# Tuning a minibinder against the sarcosine oxidase gamma subunit

The target is the gamma subunit of sarcosine oxidase, and the sequence used here may be just one domain of it.

Target sequence: MVELTAITPCEGLLPLACGGLTLREVDPGRITALSPWMGQADALSEALQTAHGMRFPVSGRATGGDGARVVWTGLDQAMLLGPEPDIALGQHCVMVDQSDAWAVVRLDGIGAEDVLARLVPVDLRPAVFKPGHTVRSLLAHMTVSVTRLGPETFQIMAFRSMAGTLVHDLHAAMSAVMRRSDG

Starting binder, 67 residues: GSFNAPGLRIVWDARRRGSRIDVDLEIEFFHGRKWYRLIVKGSYTPLELRDALAEGAELILEVLRAN

The two are predicted to dock like this:
């Protein structure tokens, strides 16, 4: 047998459902890491607004929405997800294409916060981690980006090589949450 | 065997069984914002294996030429 097919980082692993919880793979489009040159952050933010419709995020935030989002990822760095980056952005930052480097998944449903609470050592309660908030942290022993997109929806990004481990750990925690009896 | 690099993963196993070779080859590569997986799997004579690998290479080249 000789066969060529298009695949994704989580091919054959997702989607998954446990009760009302779902885990699905996301096509993030183009992923471009943006690191502003010294003194250029405001100019980069203006260029992003003009070209892509959102500003460069402050620490712990994501800007934009479906189809074109910028997610803060660390000191002086964020990732633009979705569009081909406008070439003019390069006047204000280093741009690195990372589209081959990431697996992106969405965890949705009542209990999603409880799933992540088992794995991520960050307070993810809605009062302190709101839609549009993002964090770089550990999920079990794996470095991830976690962004709240809505009341019951989280986006998680991990390195492509960790896609299988990411899905396995999330699935185990989803199963554990659904098996738990709340009195 | 295995090999990993940015945008490329290869996993293979080949085992001789008399006049035939049992082959399980997977090549995953990133091109044009997508991952692709080529599978070459079967029990082949050496000539059949050469032809299977040539077919696999042509499929990859078609993807690479598409942008």
């Amino acid at each position: 047998m000789v066969e060529l097919t298009a695949i994704t980082p989580c091919e054959g692993l997702l989607p998954l459902a446990c009760g009302g919880l779902t885990l699905r793979e996301v096509d993030p489009g183009r992923i471009t890491a943006l690191s502003p040159w010294m003194g250029q952050a405001d100019a980069l933010s203006e260029a992003l607004q003009t070209a892509h419709g959102m500003r460069f995020p402050v620490s712990g935030r994501a800007t934009g929405g479906d189809g074109a989002r910028v997610v803060w990822t660390g000191l002086d760095q964020a990732m633009l997800l979705g569009p081909e980056p406008d070439i003019a952005l390069g006047q204000h930052c280093v741009m690195v294409d990372q589209s081959d480097a990431w697996a992106v998944v969405r965890l949705d449903g009542i209990g999603a916060e409880d799933v992540l609470a088992r794995l991520v050592p960050v307070d993810l309660r809605p009062a302190v981690f709101k839609p549009g908030h993002t964090v770089r942290s550990l999920l079990a022993h794996m470095t991830v980006s976690v962004t709240r997109l809505g009341p019951e929806t989280f986006q998680i990004m991990a390195f492509r090589s960790m896609a299988g481990t990411l899905v396995h750990d999330l699935h185990a925690a989803m199963s554990a949450v659904m098996r738990r009896s709340d009195g | 065997g295995s090999f990993n690099a940015p945008g490329l993963r290869i996993v293979w196993d080949a085992r001789r069984r008399g006049s035939r070779i049992d082959v399980d080859l997977e090549i995953e590569f990133f091109h044009g914002r997508k991952w692709y997986r080529l599978i070459v799997k079967g029990s082949y004579t050496p000539l059949e294996l050469r032809d299977a690998l040539a077919e696999g290479a042509e499929l990859i080249l078609e993807v690479l030429r598409a942008n």

The site centres on the target's N-terminal strand, Met1 to Ala6, and extends over Ile7, the loop holding Ser99 and Asp100, and Arg160 on a helix. The binder lays its fourth strand alongside that target strand, joined by backbone hydrogen bonds.

Every structure and binding effect described here comes from computation, not from experiment. Each trial makes one mutation in the parent, meaning the best design so far, and is judged against it.

## 1. p.Phe30Gln

What happens when p.Phe30Gln puts a polar amide in place of an aromatic ring on the binder's third strand?

Result: The predicted effect is strongly negative, and the parent stays. Phe30 rests against the target's Ser99 and Asp100, whereas the glutamine variant cannot be placed on the target with confidence. Those target residues are polar, but the binder may need a broad, rigid surface against them more than a hydrogen-bonding partner.

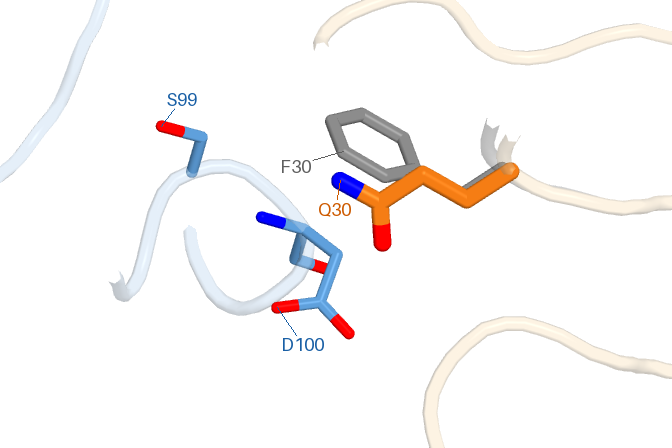
Binder p.Phe30Gln, laid onto the parent's pose, near target Ser99 and Asp100, with the old side chain gray, the new one orange and target residues blue. Throughout, dashed lines are the polar contacts of just the one model drawn; the text follows the consensus of the predictions, so the two can differ.

## 2. p.Phe30Tyr

How does the same position respond to p.Phe30Tyr, which adds a hydroxyl to the ring?

Result: The predicted effect is neutral, so Phe30 is kept. Tyrosine lies against the target's Ser99 and Asp100 just as phenylalanine does. The ring appears to do the work, and the hydroxyl finds no new partner.

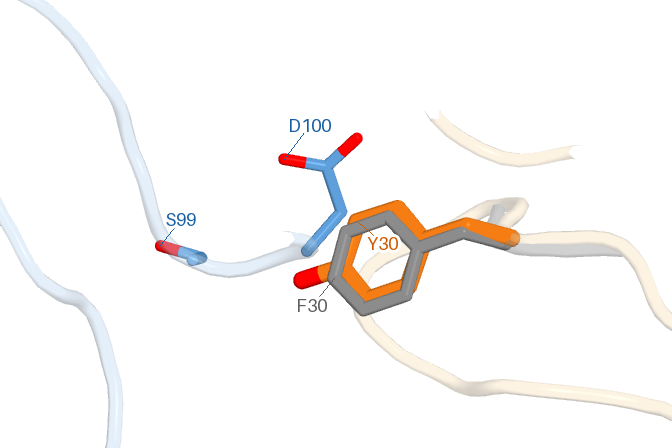
Binder p.Phe30Tyr beside target Ser99 and Asp100.

## 3. p.Trp35Gln

On the binder's fourth strand, what follows when p.Trp35Gln trades a large indole for an amide?

Result: The mutation has a large negative predicted effect and is dropped. Trp35 forms a backbone hydrogen bond with the target's Ile7 and presses against Ile7, Pro9, Asp100 and Arg160. With glutamine, no reliable binding arrangement emerges. Glutamine has the same backbone groups, so the likely loss is the wide ring system that spans these separate parts of the target.

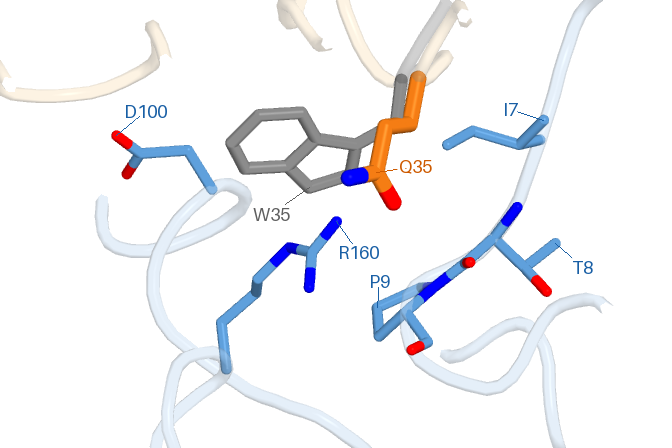
Binder p.Trp35Gln, laid onto the parent's pose, with target Ile7, Thr8, Pro9, Asp100 and Arg160.

## 4. p.Phe30Arg

What does a positive charge do on the binder's third strand, as in p.Phe30Arg?

Result: Here the predicted effect is sharply negative, and the parent is unchanged. Arginine might seem a natural partner for the target's Asp100, but the variant's position on the target becomes uncertain. A complementary charge apparently cannot replace the ring's fit against Ser99 and Asp100.

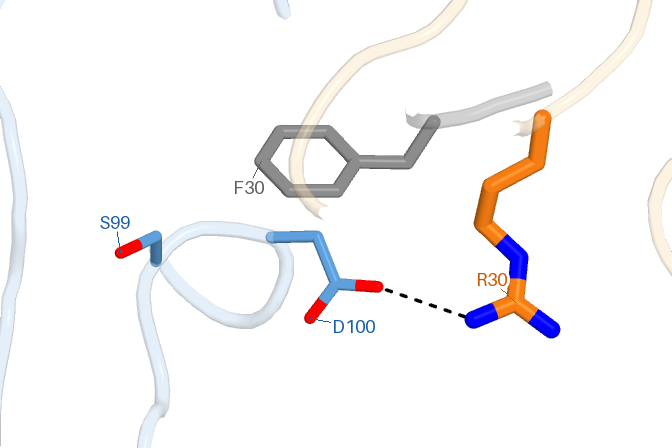
Binder p.Phe30Arg with target Ser99 and Asp100.

## 5. p.Gly7Arg

In a loop near the binder's N terminus, what comes of giving a glycine a long, charged side chain through p.Gly7Arg?

Result: The predicted effect is positive, and this variant becomes the parent. Gly7 offers only a backbone hydrogen bond to the target's Asp100. Arg7 instead forms salt bridges with Asp97 and Asp100 and lies against Asp100. Pairing with this acidic patch plausibly explains the gain, and here no ring is sacrificed to supply the charge.

Other contacts shift too and may contribute. The binder's Trp35 leaves target Pro9 and gains a hydrogen bond to the backbone of Asp100, while the binder's Arg37 forms a salt bridge with target Glu11.

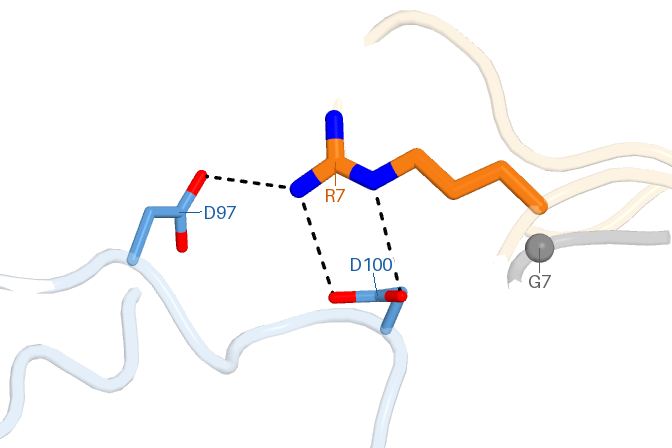
Binder p.Gly7Arg with target Asp97 and Asp100.

## 6. p.Arg37Gln

With Arg7 in place, how does the binder fare when p.Arg37Gln removes a charge from its fourth strand?

Result: The predicted effect is negative, so Arg37 remains. Both residues make a backbone hydrogen bond with the target's Thr5 and touch Ile7. Neutral glutamine, however, loses the salt bridge to Glu11, which is the likely cost.

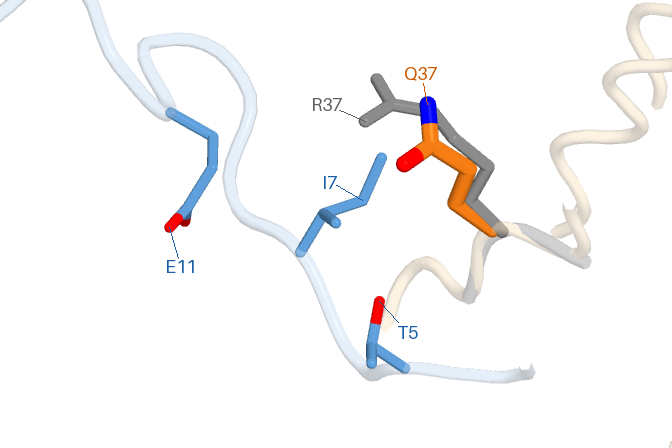
Binder p.Arg37Gln with target Thr5, Ile7 and Glu11.

## 7. p.Arg37Lys

What if the same position carries a different positive side chain, through p.Arg37Lys?

Result: This mutation also has a negative predicted effect and is set aside. Lysine keeps the contacts with the target's Thr5 and Ile7 but makes no salt bridge with Glu11. Charge alone seems insufficient, and arginine's longer reach and broad guanidinium group may be what lets the pair form.

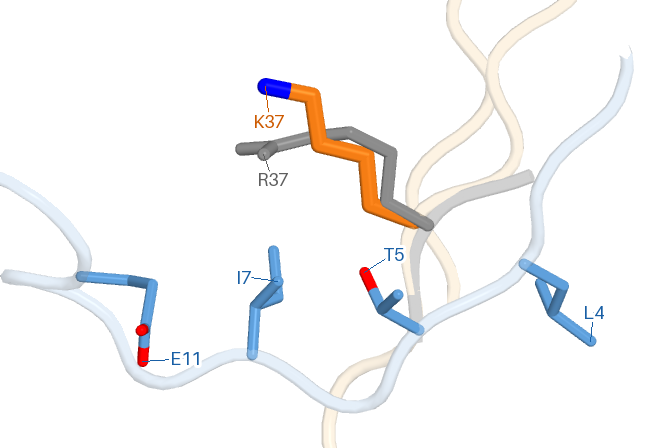
Binder p.Arg37Lys with target Leu4, Thr5, Ile7 and Glu11.

## 8. p.Tyr36Gln

One step back along the binder's fourth strand, what does p.Tyr36Gln do by exchanging a ring for an amide?

Result: The predicted effect is negative, and Tyr36 is retained. Either side chain touches the target's Ala6, so the contacts alone do not explain the difference. Tyrosine may cover that small nonpolar residue better, or it may help hold the binder's strand in shape.

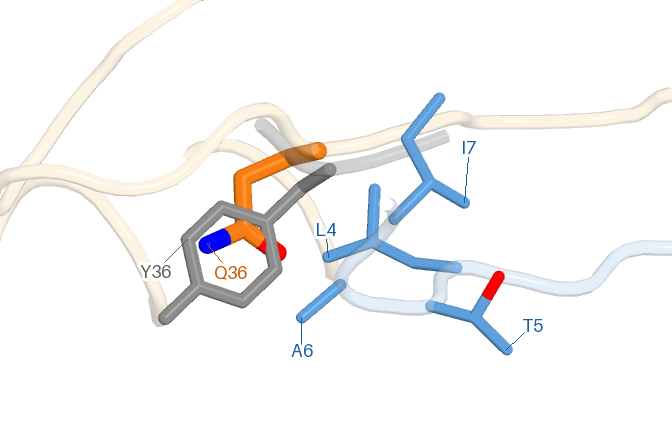
Binder p.Tyr36Gln alongside target Leu4, Thr5, Ala6 and Ile7.

## 9. p.Arg37His

What is the outcome of p.Arg37His, which places a short, mostly uncharged ring on the binder's fourth strand?

Result: A strongly negative effect is predicted, leaving the parent as it is. Like glutamine and lysine, histidine keeps the backbone bond to the target's Thr5 and the contact with Ile7 but misses Glu11. The shared loss supports a role for that salt bridge, though it does not explain why histidine costs more than the others.

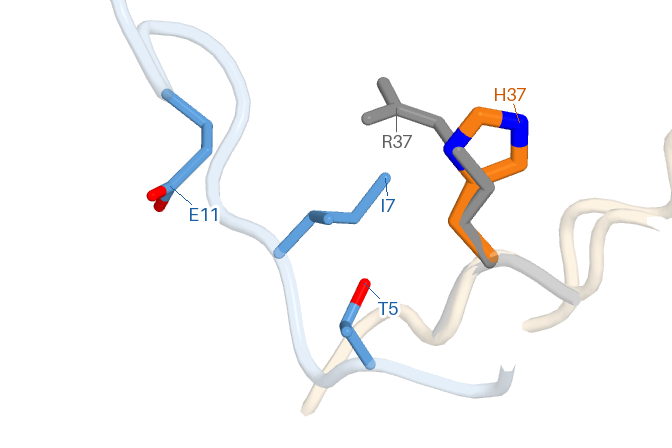
Binder p.Arg37His with target Thr5, Ile7 and Glu11.

## 10. p.Gly56Ala

In the binder's helix, what difference does the added methyl group of p.Gly56Ala make?

Result: The predicted effect is negligible, and the mutation is not carried forward. Glycine and alanine both only graze the target's Val2. Alanine generally suits helices better, but that brings no evident advantage here.

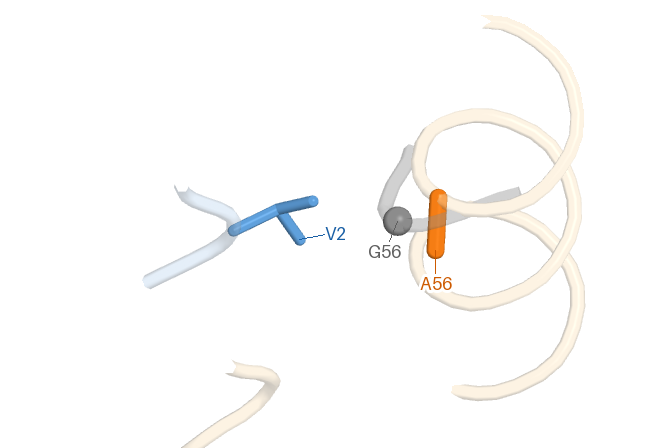
Binder p.Gly56Ala near target Val2.

## 11. p.Leu38Arg

What happens when p.Leu38Arg swaps a hydrophobic side chain for a charged one midway along the binder's fourth strand?

Result: The predicted effect is heavily negative, so Leu38 stays. Leucine nestles against the target's Leu4, as do the binder's Phe29, Leu59 and Val63. With arginine, the complex has no dependable modelled arrangement. Forcing a charge into this hydrophobic cluster probably disrupts the interface, the binder's own core, or both.

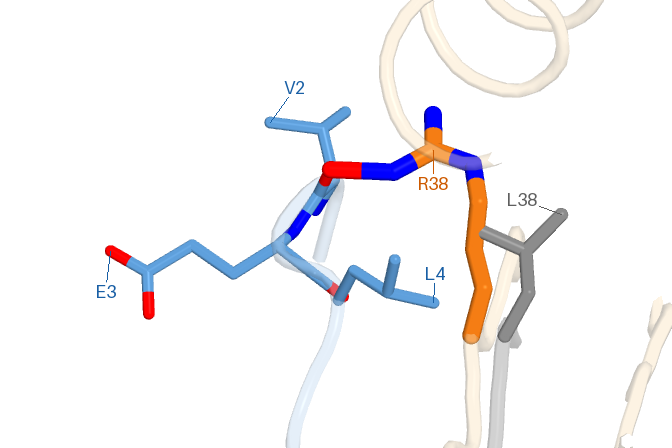
Binder p.Leu38Arg with target Val2, Glu3 and Leu4.

## 12. p.Phe30Met

Back on the binder's third strand, how does the flexible, nonpolar side chain of p.Phe30Met compare with the ring?

Result: The mutation is discarded, with a large negative predicted effect. Where Phe30 sits against the target's Ser99 and Asp100, methionine leaves the binder without a trustworthy placement. Of the replacements tried here, only tyrosine is tolerated, which suggests that aromatic shape matters beyond hydrophobicity.

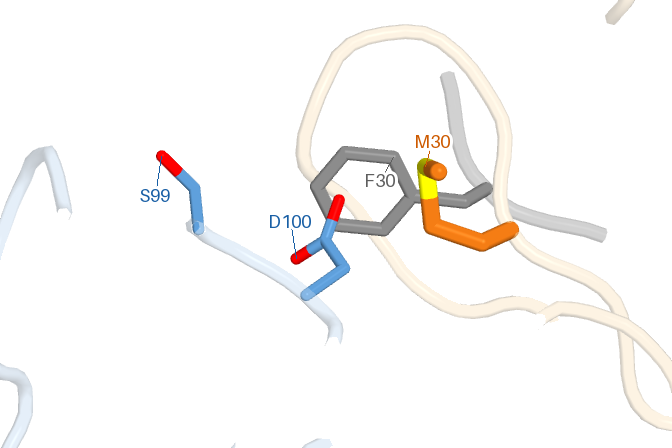
Binder p.Phe30Met with target Ser99 and Asp100.

## 13. p.Pro6Arg

In the binder's N-terminal loop, what follows when p.Pro6Arg replaces a rigid proline with a charged residue right beside Arg7?

Result: The predicted effect is positive, and the variant takes over as parent. Pro6 only brushes the target's Asp100. Arg6 lies against that residue, forms a salt bridge with it and donates a hydrogen bond to the backbone of Asp97. The acidic patch appears able to use another arginine, through its backbone as well as its charge.

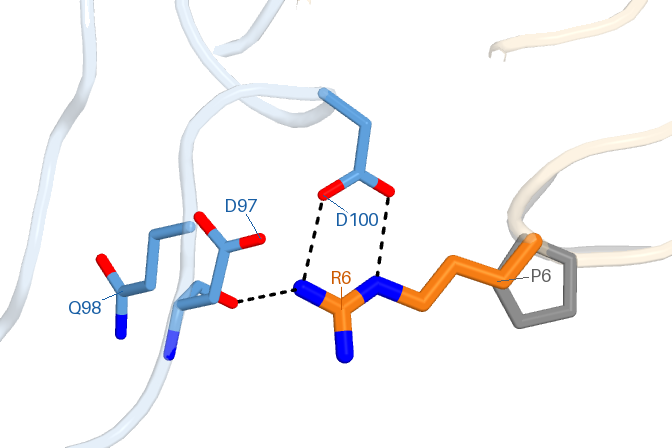
Binder p.Pro6Arg with target Asp97, Gln98 and Asp100.

## 14. p.Ile39Val

With Arg6 and Arg7 both present, what does shortening a side chain on the binder's fourth strand by p.Ile39Val do?

Result: The predicted effect is essentially neutral, and the parent keeps Ile39. Valine loses the contact with the target's Met1 but preserves the backbone hydrogen bond with Glu3. The Met1 contact therefore seems to add little, and both side chains have the branched shape that suits a strand.

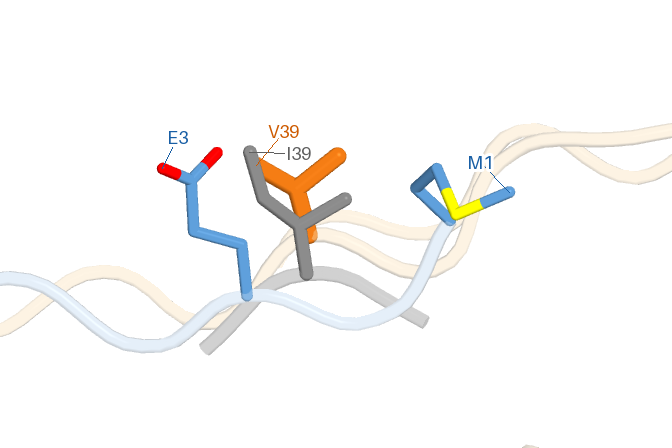
Binder p.Ile39Val with target Met1 and Glu3.

## 15. p.Gly56Ala

How does p.Gly56Ala behave in the binder's helix now that the parent also carries Arg6?

Result: Again the predicted effect is neutral, and Gly56 is kept. Alanine, like glycine, makes only marginal contact with the target's Val2. Elsewhere, the binder's Tyr36 gains a contact with target Leu4, without any clear benefit.

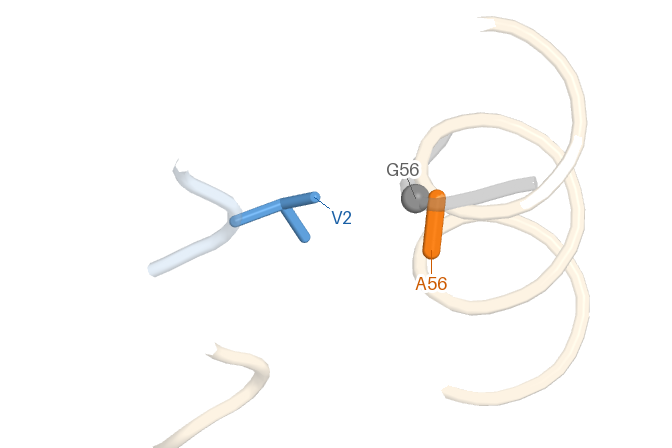
Binder p.Gly56Ala near target Val2.

## The best design and what the target favors

The best design carries p.Pro6Arg/p.Gly7Arg. Its predicted binding is far better than that of the starting binder, and its interface is modelled with confidence.

Final sequence: GSFNARRLRIVWDARRRGSRIDVDLEIEFFHGRKWYRLIVKGSYTPLELRDALAEGAELILEVLRAN

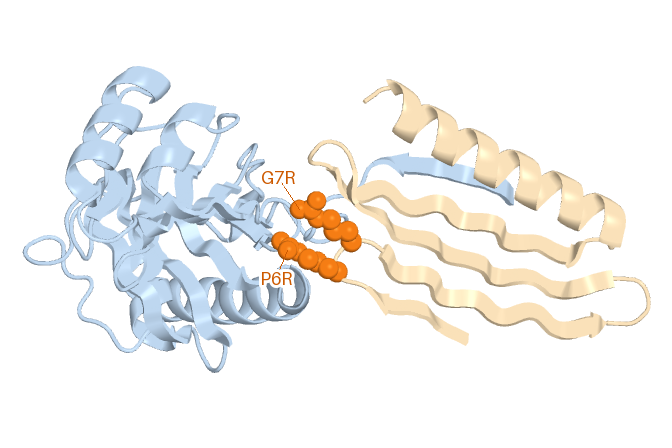
The whole final complex, with the target pale blue, the binder pale orange and the side chains that differ from the start shown as orange spheres.

The predictions favor a binder that pairs its strand, residues 35 to 41, with the target's Met1 to Ile7 and surrounds target Leu4 with nonpolar side chains, Leu38 among them. They favor aromatic rings at three binder positions: phenylalanine or tyrosine at 30 against target Ser99 and Asp100, tryptophan at 35 among Ile7, Asp100 and Arg160, and tyrosine at 36 over Ala6. Arginine is preferred at binder positions 6 and 7, facing target Asp97 and Asp100, and at 37, reaching Glu11.

The small changes tried at binder positions 39 and 56 make little predicted difference. Near target Arg160, the binder's Glu28 forms a salt bridge while its Arg9 brings a like charge close, but neither is tested. The predictions argue against giving up the rings at 30, 35 and 36, replacing Arg37 even with lysine, or putting arginine at 38 in the hydrophobic cluster. Positive charge appears useful where it reaches an acidic partner without displacing a side chain that already fits.